# Mutating an antibody Fv against the PB1 domain of auxin response factor 2

Target, the PB1 domain of Arabidopsis thaliana auxin response factor 2: RSCTKVHKQGIALGRSVDLSKFQNYEELVAELDRLFEFNGELMAPKKDWLIVYTDEENDMMLVGDDPWQEFCCMVRKIFIYTKEE

Starting Fv, with heavy (H:) and light (L:) chains each numbered sequentially: VH: EVQLVQSGAEVKKPGESLKISCKGSGYTFTRYWIGWVRQMPGKGLEWMGDIFPENSFSYYSEKFKVQVTISADKSISTAYLQWSSLKASDTAMYYCARANVLRGNAFAYWGQGTLVTVSS VL: DIVMTQTPLSLSVTPGQPASISCRSSQSLLDSNGKSYLHWYLQKPGQSPQLLIYEASKRLEGVPDRFSGSGSGTDFTLKISRVEAEDVGVYYCMQITYFPFTFGQGTKVEIK

Structure prediction before any mutation:
Amino acid sequence: RSCTKVHKQGIALGRSVDLSKFQNYEELVAELDRLFEFNGELMAPKKDWLIVYTDEENDMMLVGDDPWQEFCCMVRKIFIYTKEE
Amino acid sequence: EVQLVQSGAEVKKPGESLKISCKGSGYTFTRYWIGWVRQMPGKGLEWMGDIFPENSFSYYSEKFKVQVTISADKSISTAYLQWSSLKASDTAMYYCARANVLRGNAFAYWGQGTLVTVSS
Amino acid sequence: DIVMTQTPLSLSVTPGQPASISCRSSQSLLDSNGKSYLHWYLQKPGQSPQLLIYEASKRLEGVPDRFSGSGSGTDFTLKISRVEAEDVGVYYCMQITYFPFTFGQGTKVEIK
Repeated sequence: RSCTKVHKQGIALGRSVDLSKFQNYEELVAELDRLFEFNGELMAPKKDWLIVYTDEENDMMLVGDDPWQEFCCMVRKIFIYTKEE
Repeated sequence: EVQLVQSGAEVKKPGESLKISCKGSGYTFTRYWIGWVRQMPGKGLEWMGDIFPENSFSYYSEKFKVQVTISADKSISTAYLQWSSLKASDTAMYYCARANVLRGNAFAYWGQGTLVTVSS
Repeated sequence: DIVMTQTPLSLSVTPGQPASISCRSSQSLLDSNGKSYLHWYLQKPGQSPQLLIYEASKRLEGVPDRFSGSGSGTDFTLKISRVEAEDVGVYYCMQITYFPFTFGQGTKVEIK
């Protein structure tokens, strides 16, 4: 059972998710929305947030670009940032 | 199967109120944003606004913000588009559509459209 | 607001010949995450719009491979390698990288 640490910008306390409970990115994003009380904004067409992860090599990668199974094997931590200018 | 079923065509007079509906089925209605799109006769598509049915958070195109109200009743899996006082210029086809996170939030599922005709 | 300009506005194509539709935005649609949220829809006569291409170049499941999208930033193209009778209708590009979301004015494709 894999527990992955998730950090939201501006919130000191991280959360954990078990990726084995999800079958795709849609389910993950919906759970992150609920966990951090985004009220639907993480799933919204209006794009105010960025979701990235670090792999074992500590490279920053976009959530959603890789096949789900490969993502689950590579991910170490997930970060949620507000988009900045 | 994801389906969006809209209410039937409406023929109205200027000054009357109207509320049209979009009922979602085949998915968890409260977990997806619904958008409304207008198409005036012989014209292109215009995005009007989006709603998240769980809490009724809405984003509007500024053009439509004072002209319509977007709402939802999650207990019956239905989104609404509402006018308090119709104008002849509101004559158009109105579509609801569901955004898909896995498709870059493109509208992958569309209702069949509701034709609204406003004339004296 | 981002203005989406489509060219041509109307296109008459001999069956089996290629077609190309351009969509230009008044500002770059390249998001900070490296994606361009530019989507292509087809509205066949008397029907609702249907999604063909999302994120500039990704084909929706079930869309024939004769449809392809390309471009990044401000210039985007939808190509149909061999136009068929069922491809008739109005094609729209739509951007959702920036609020408010805007459509192009549409390109009508006809068979001649």

All structures and changes in binding were computed, and none was checked by experiment.

## Trial 1: H:Arg31→Asn, H:Phe57→Lys, H:Leu102→Met

Together, H:Arg31→Asn, H:Phe57→Lys and H:Leu102→Met gave a better predicted binder than the starting design. In CDR-H2, H:Phe57 had only grazed target Asn39, whereas the positively charged lysine formed a salt bridge with target Glu41. H:Met102 lay against target Tyr25 and Glu26 as the leucine had, and H:Asn31 remained peripheral. The new charge pair was the likeliest contributor, though it was not isolated. All three mutations were carried forward.

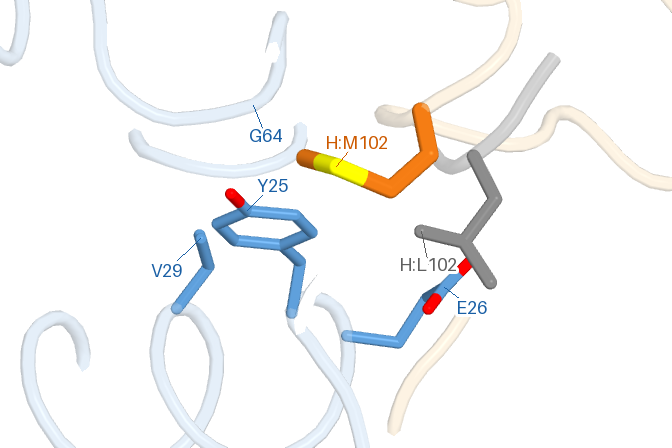
H:Leu102→Met near target Tyr25, Glu26, Val29 and Gly64, with the old side chain gray, the new one orange and target residues blue. These views use one predicted model apiece and draw its polar contacts as dashes; the discussion ignores those that don't recur across predictions.

## Trial 2: L:Ile96→Asn

L:Ile96→Asn was predicted to improve binding greatly and was kept. This CDR-L3 isoleucine had made only glancing contact with target Pro45 and Lys47. Asparagine hydrogen-bonded to Lys47 through both backbone and side chain, suggesting that a small amide suited the lysine better than a hydrocarbon did. Elsewhere, H:Asn31 gained a hydrogen bond to target Arg34, and H:Asp50 settled against target Pro45.

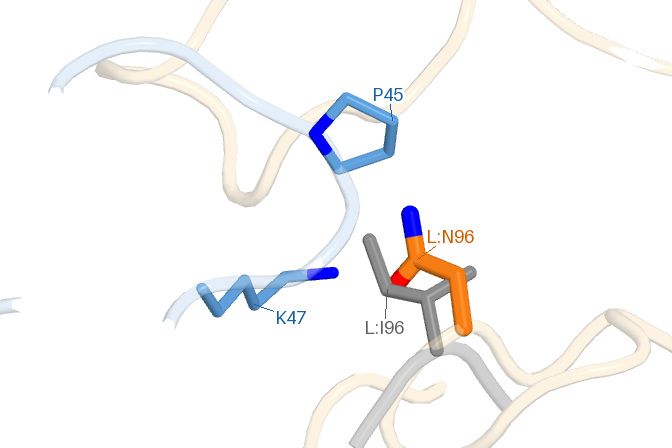
L:Ile96→Asn beside target Pro45 and Lys47.

## Trial 3: H:Trp33→Pro, H:Phe52→Val, L:Asn33→Val

The calculation disfavored the combination of H:Trp33→Pro, H:Phe52→Val and L:Asn33→Val, which was dropped. In CDR-H1, H:Trp33 had covered target Gly40, Met43, Ala44 and Pro45 and hydrogen-bonded to the Gly40 backbone. Proline, lacking both the broad ring and its donor, scarcely reached this patch. H:Val52 met target Gly40 and Ala44 but gave up Asn39 and Met43, while L:Val33 added contact with target Leu50. The loss of aromatic surface probably outweighed the additions.

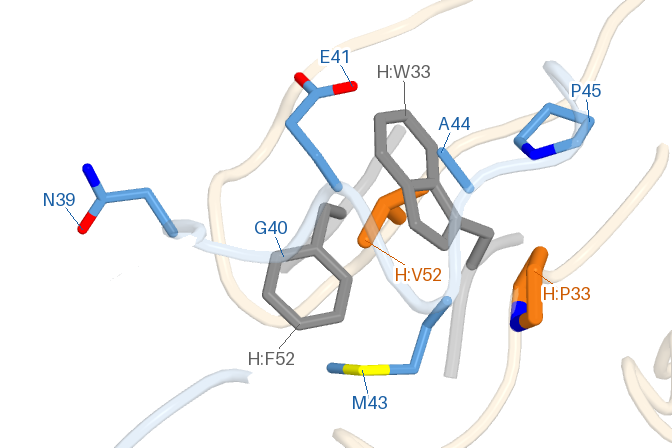
H:Trp33→Pro and H:Phe52→Val with target Asn39, Gly40, Met43, Ala44 and Pro45.

## Trial 4: H:Trp33→Tyr

H:Trp33→Tyr produced a poorer predicted binder than the best design so far and was not kept. Tyrosine touched the same target residues as tryptophan and preserved the bond to the Gly40 backbone, so its own contacts did not explain the result. Elsewhere, H:Tyr59 shifted from target Glu41 toward Ala44 and Pro45, and H:Met102 left target Gly64, but whether these shifts mattered was unclear.

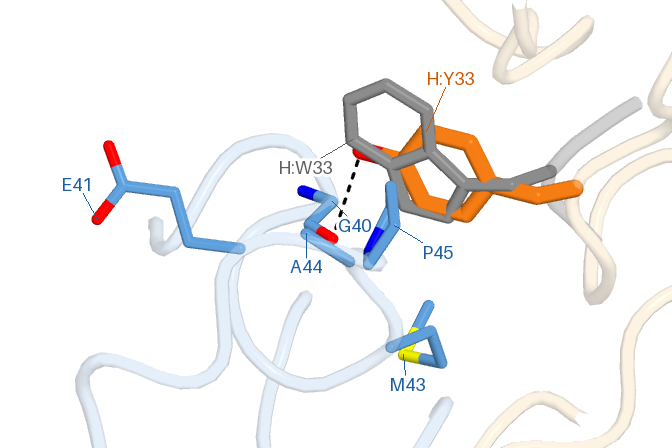
H:Trp33→Tyr among target Gly40, Glu41, Met43, Ala44 and Pro45.

## Trial 5: H:Phe52→Thr

On its own, H:Phe52→Thr was predicted to impair binding. The CDR-H2 phenylalanine had rested on target Asn39, Gly40 and Met43, whereas threonine contacted only Ala44. H:Trp33 also lost its hydrogen bond to target Gly40. The ring therefore seemed both to cover the target and to help position the tryptophan, and phenylalanine was retained.

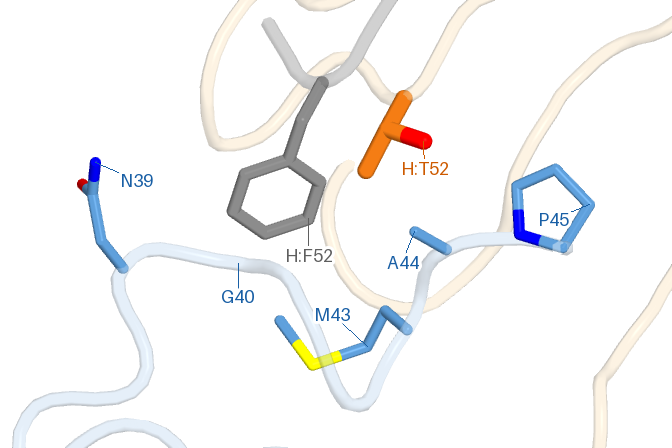
H:Phe52→Thr near target Asn39, Gly40, Met43 and Ala44.

## Trial 6: H:Tyr59→Asn, H:Ala99→Gly, H:Asn100→Ser, L:Asn33→Asp

The set H:Tyr59→Asn, H:Ala99→Gly, H:Asn100→Ser and L:Asn33→Asp was computed to be unfavorable and was set aside. H:Tyr59 had hydrogen-bonded to target Glu41 and leaned on target Lys46, and the shorter asparagine held neither. H:Ser100 preserved a hydrogen bond to target Glu26, while H:Gly99, like the alanine, had no lasting contact. L:Asp33 gained a salt bridge with target Lys83. Removing the tyrosine may have cost more than that bridge supplied.

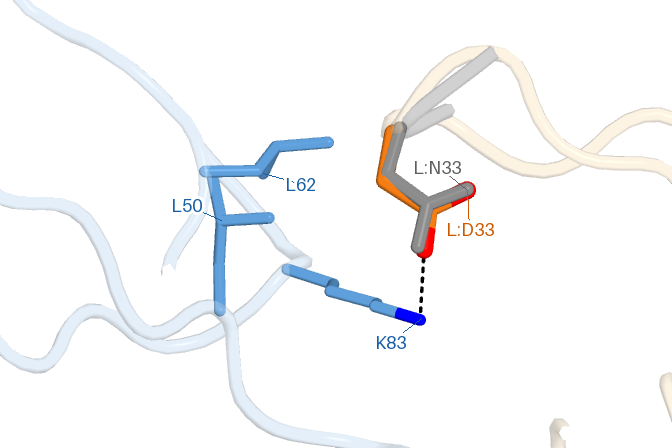
L:Asn33→Asp with target Leu50, Leu62 and Lys83.

## Trial 7: H:Glu54→Asp, L:Ser32→Val, L:Phe99→Leu

H:Glu54→Asp, L:Ser32→Val and L:Phe99→Leu were predicted to be tolerated without gain, leaving the best design so far unchanged. Neither H:Glu54 nor its replacement engaged the target consistently. L:Val32 made fuller contact with target Lys83, and L:Leu99 lay along target Lys46 as phenylalanine had. That lysine apparently did not require an aromatic partner at this position.

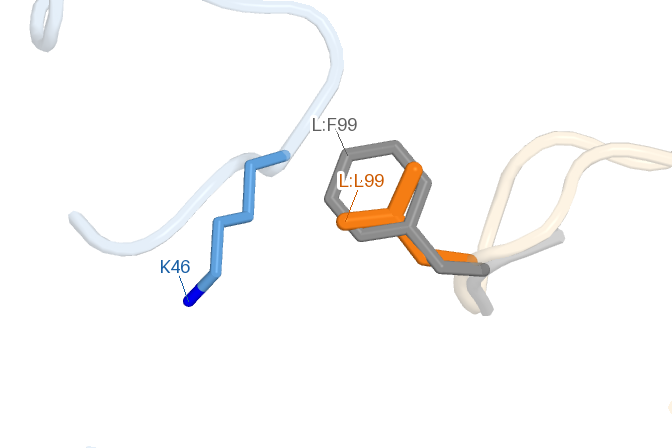
L:Phe99→Leu beside target Lys46.

## Trial 8: H:Ala99→Gly, H:Asn100→Ser, L:Asn33→Asp, L:Phe99→Met

Combining H:Ala99→Gly, H:Asn100→Ser, L:Asn33→Asp and L:Phe99→Met was predicted to be advantageous, and all four were carried forward. In CDR-L1, L:Asp33 exchanged contact with target Leu62 for a salt bridge to Lys83, joining L:Asp31 at that positive charge. H:Ser100 still bonded to target Glu26, the flexible L:Met99 lay along target Lys46, and the H:Gly104 backbone gained a hydrogen bond to target Lys47. H:Gly99 made no persistent contact.

This design differed from that of trial 6 only in having H:Tyr59 and L:Met99. The reversal thus pointed to the tyrosine, the methionine or both.

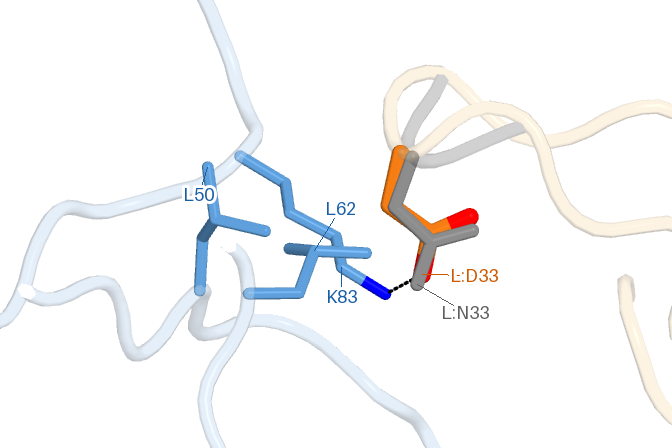
L:Asn33→Asp near target Leu50, Leu62 and Lys83.

## Trial 9: H:Trp33→Asn, L:Lys35→Ser, L:Tyr37→Asp

With H:Trp33→Asn, L:Lys35→Ser and L:Tyr37→Asp, the Fv became a much poorer predicted binder, and none was kept. H:Asn33 bonded to the target Met43 backbone and touched Pro45, but covered far less than tryptophan. L:Ser35 lost the lysine's salt bridge to target Asp65. L:Asp37 replaced the tyrosine's contact with target Lys47 by a salt bridge, which apparently could not offset the lost rings and charge pair.

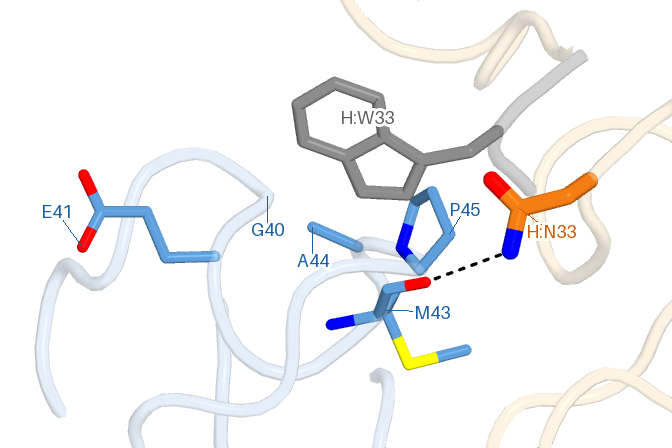
H:Trp33→Asn with target Gly40, Met43, Ala44 and Pro45.

## Trial 10: H:Tyr59→Trp, H:Ser100→Gln, L:Asn96→Trp

H:Tyr59→Trp, H:Ser100→Gln and L:Asn96→Trp were jointly predicted to be severely damaging and were discarded. Each larger side chain gave up hydrogen bonding to a charged target residue. H:Trp59 left Glu41 for Ala44 and Pro45, H:Gln100 only brushed Glu26, and L:Trp96 bonded to the Pro45 backbone instead of Lys47. Added bulk seemed a poor substitute for well-placed polar groups, although the individual costs could not be separated.

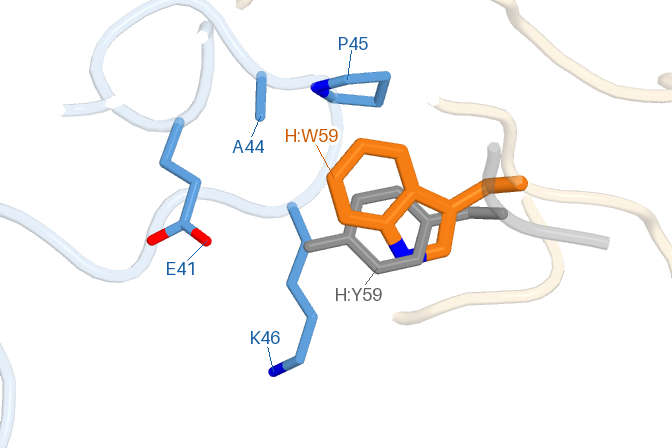
H:Tyr59→Trp among target Glu41, Ala44, Pro45 and Lys46.

## Trial 11: H:Ser56→Asp, L:Asn96→Val, L:Met99→Phe, L:Phe101→Val

The mutations H:Ser56→Asp, L:Asn96→Val, L:Met99→Phe and L:Phe101→Val were strongly disfavored by the calculation and were not adopted. L:Val96 touched target Pro45 and Lys47 but formed no hydrogen bonds to them, and L:Val101 no longer reached Pro45. L:Phe99 maintained contact with target Lys46, while H:Asp56 had no stable partner. As in trial 10, a large decline accompanied the loss of L:Asn96, though removing the L:Phe101 ring may also have contributed.

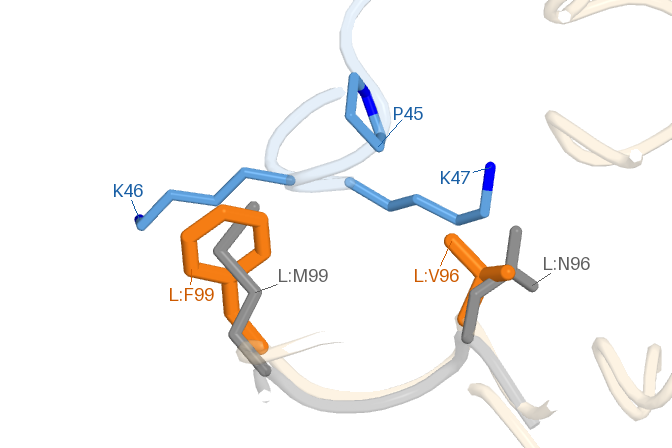
L:Asn96→Val and L:Met99→Phe beside target Pro45, Lys46 and Lys47.

## Trial 12: H:Asn31→Ile, H:Tyr59→Glu, H:Met102→Tyr

Introducing H:Asn31→Ile, H:Tyr59→Glu and H:Met102→Tyr was predicted to impair binding, so the best design so far stood. H:Tyr102 left target Glu26 but reached Val29, Val63 and Gly64, bonding to the Val63 backbone. H:Ile31 only skimmed target Ala30 and Met43. H:Glu59 lost the tyrosine's contacts with target Glu41 and Lys46, perhaps because it lacked the ring and shared the charge of Glu41.

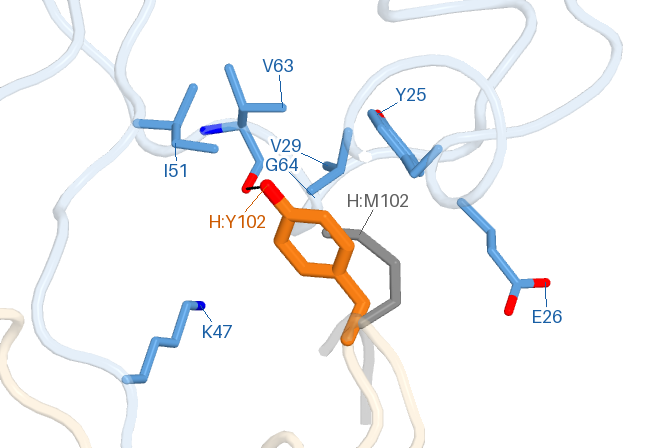
H:Met102→Tyr with target Tyr25, Glu26, Val29, Val63 and Gly64.

## Trial 13: H:Trp33→Tyr, L:Met99→Phe, L:Phe101→Leu

H:Trp33→Tyr, L:Met99→Phe and L:Phe101→Leu were computed to be unfavorable together and were dropped. H:Tyr33 covered the tryptophan's patch, this time without the hydrogen bond to target Gly40. L:Leu101 hardly reached target Pro45, although L:Phe99 now touched it. H:Lys57 also lost its salt bridge to target Glu41, so the cost may have been spread across the interface.

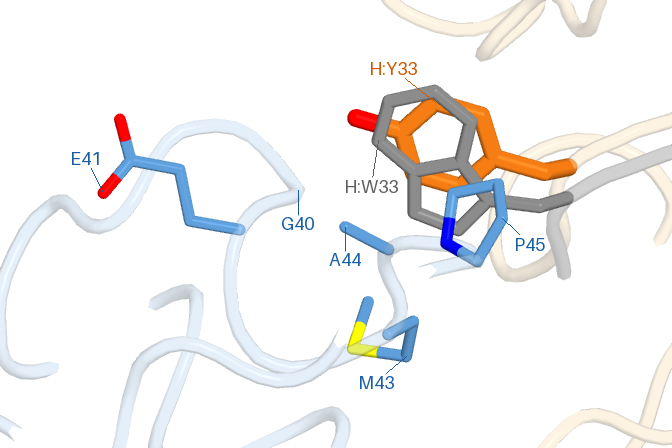
H:Trp33→Tyr near target Gly40, Glu41, Met43, Ala44 and Pro45.

## Trial 14: H:Asn31→Ser, H:Lys57→Tyr, L:Met99→Phe

The variant carrying H:Asn31→Ser, H:Lys57→Tyr and L:Met99→Phe was a far poorer predicted binder and was rejected. Neutral H:Tyr57 could not sustain the salt bridge to target Glu41, and nearby H:Tyr59 no longer rested against target Glu41 or Lys46. H:Ser31 lost contact with target Ala30, while L:Phe99 stayed on Lys46. Taken with trial 1, this suggested that a positive charge facing Glu41 was valuable, though neither trial isolated it.

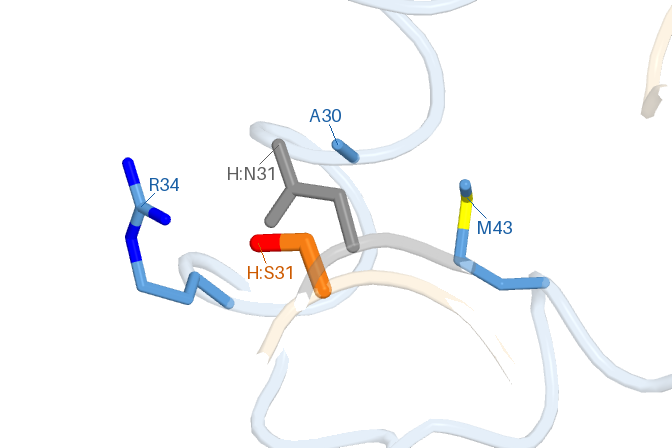
H:Asn31→Ser beside target Ala30, Arg34 and Met43.

## Trial 15: H:Trp33→Tyr

H:Trp33→Tyr, now made alone on the design from trial 8, was predicted to be about neutral, and tryptophan stayed. Tyrosine reproduced the contacts with target Gly40, Met43, Ala44 and Pro45, including the backbone hydrogen bond. H:Tyr59 again let go of target Glu41, so that loss alone was unlikely to explain trial 4. Tolerance of this smaller aromatic ring appeared to depend on the surrounding sequence.

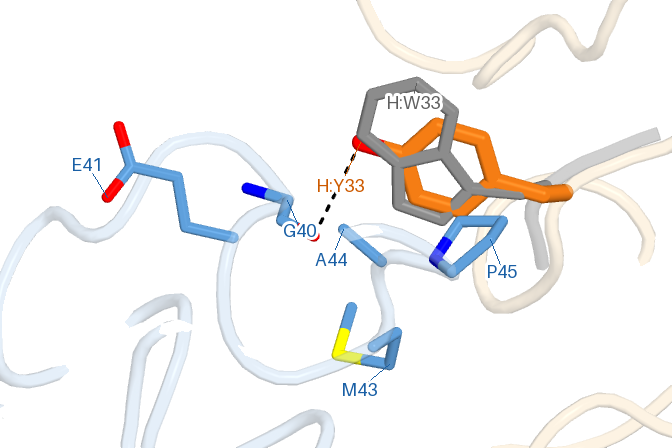
H:Trp33→Tyr with target Gly40, Glu41, Met43, Ala44 and Pro45.

## The final design

The overall best design came from trial 8 and was a far better predicted binder than the start. It carried H:Arg31→Asn, H:Phe57→Lys, H:Ala99→Gly, H:Asn100→Ser, H:Leu102→Met, L:Asn33→Asp, L:Ile96→Asn and L:Phe99→Met.

Final sequence: VH: EVQLVQSGAEVKKPGESLKISCKGSGYTFTNYWIGWVRQMPGKGLEWMGDIFPENSKSYYSEKFKVQVTISADKSISTAYLQWSSLKASDTAMYYCARGSVMRGNAFAYWGQGTLVTVSS VL: DIVMTQTPLSLSVTPGQPASISCRSSQSLLDSDGKSYLHWYLQKPGQSPQLLIYEASKRLEGVPDRFSGSGSGTDFTLKISRVEAEDVGVYYCMQNTYMPFTFGQGTKVEIK

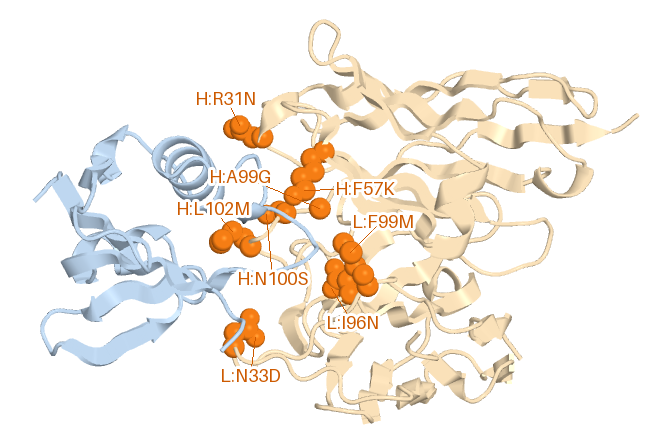
The final complex, with the target pale blue, the binder pale orange and side chains that differ from the start as orange spheres.

## What the predictions favored

The predictions favored aromatic cover over the target stretch from Asn39 to Lys46, supplied by H:Trp33, H:Phe52, H:Tyr59 and L:Phe101. H:Trp33 combined a broad ring with a donor for the target Gly40 backbone, and tyrosine matched it in only one background. The clearest single gain came from L:Asn96, a small amide hydrogen-bonding to target Lys47.

Around this core, the favored designs paired opposite charges: H:Lys57 with target Glu41, L:Asp31 and L:Asp33 with target Lys83, and L:Lys35 with target Asp65. They also placed the small polar H:Ser100 at target Glu26, and the flexible nonpolar H:Met102 and L:Met99 against target Tyr25 and Lys46, respectively. None of these was tested alone.

The calculations argued against shrinking the core aromatics, replacing L:Asn96 with a nonpolar or bulky residue, and removing the lysines that faced target acids. A new salt bridge or hydrogen bond elsewhere did not rescue predicted binding in designs that gave up these features.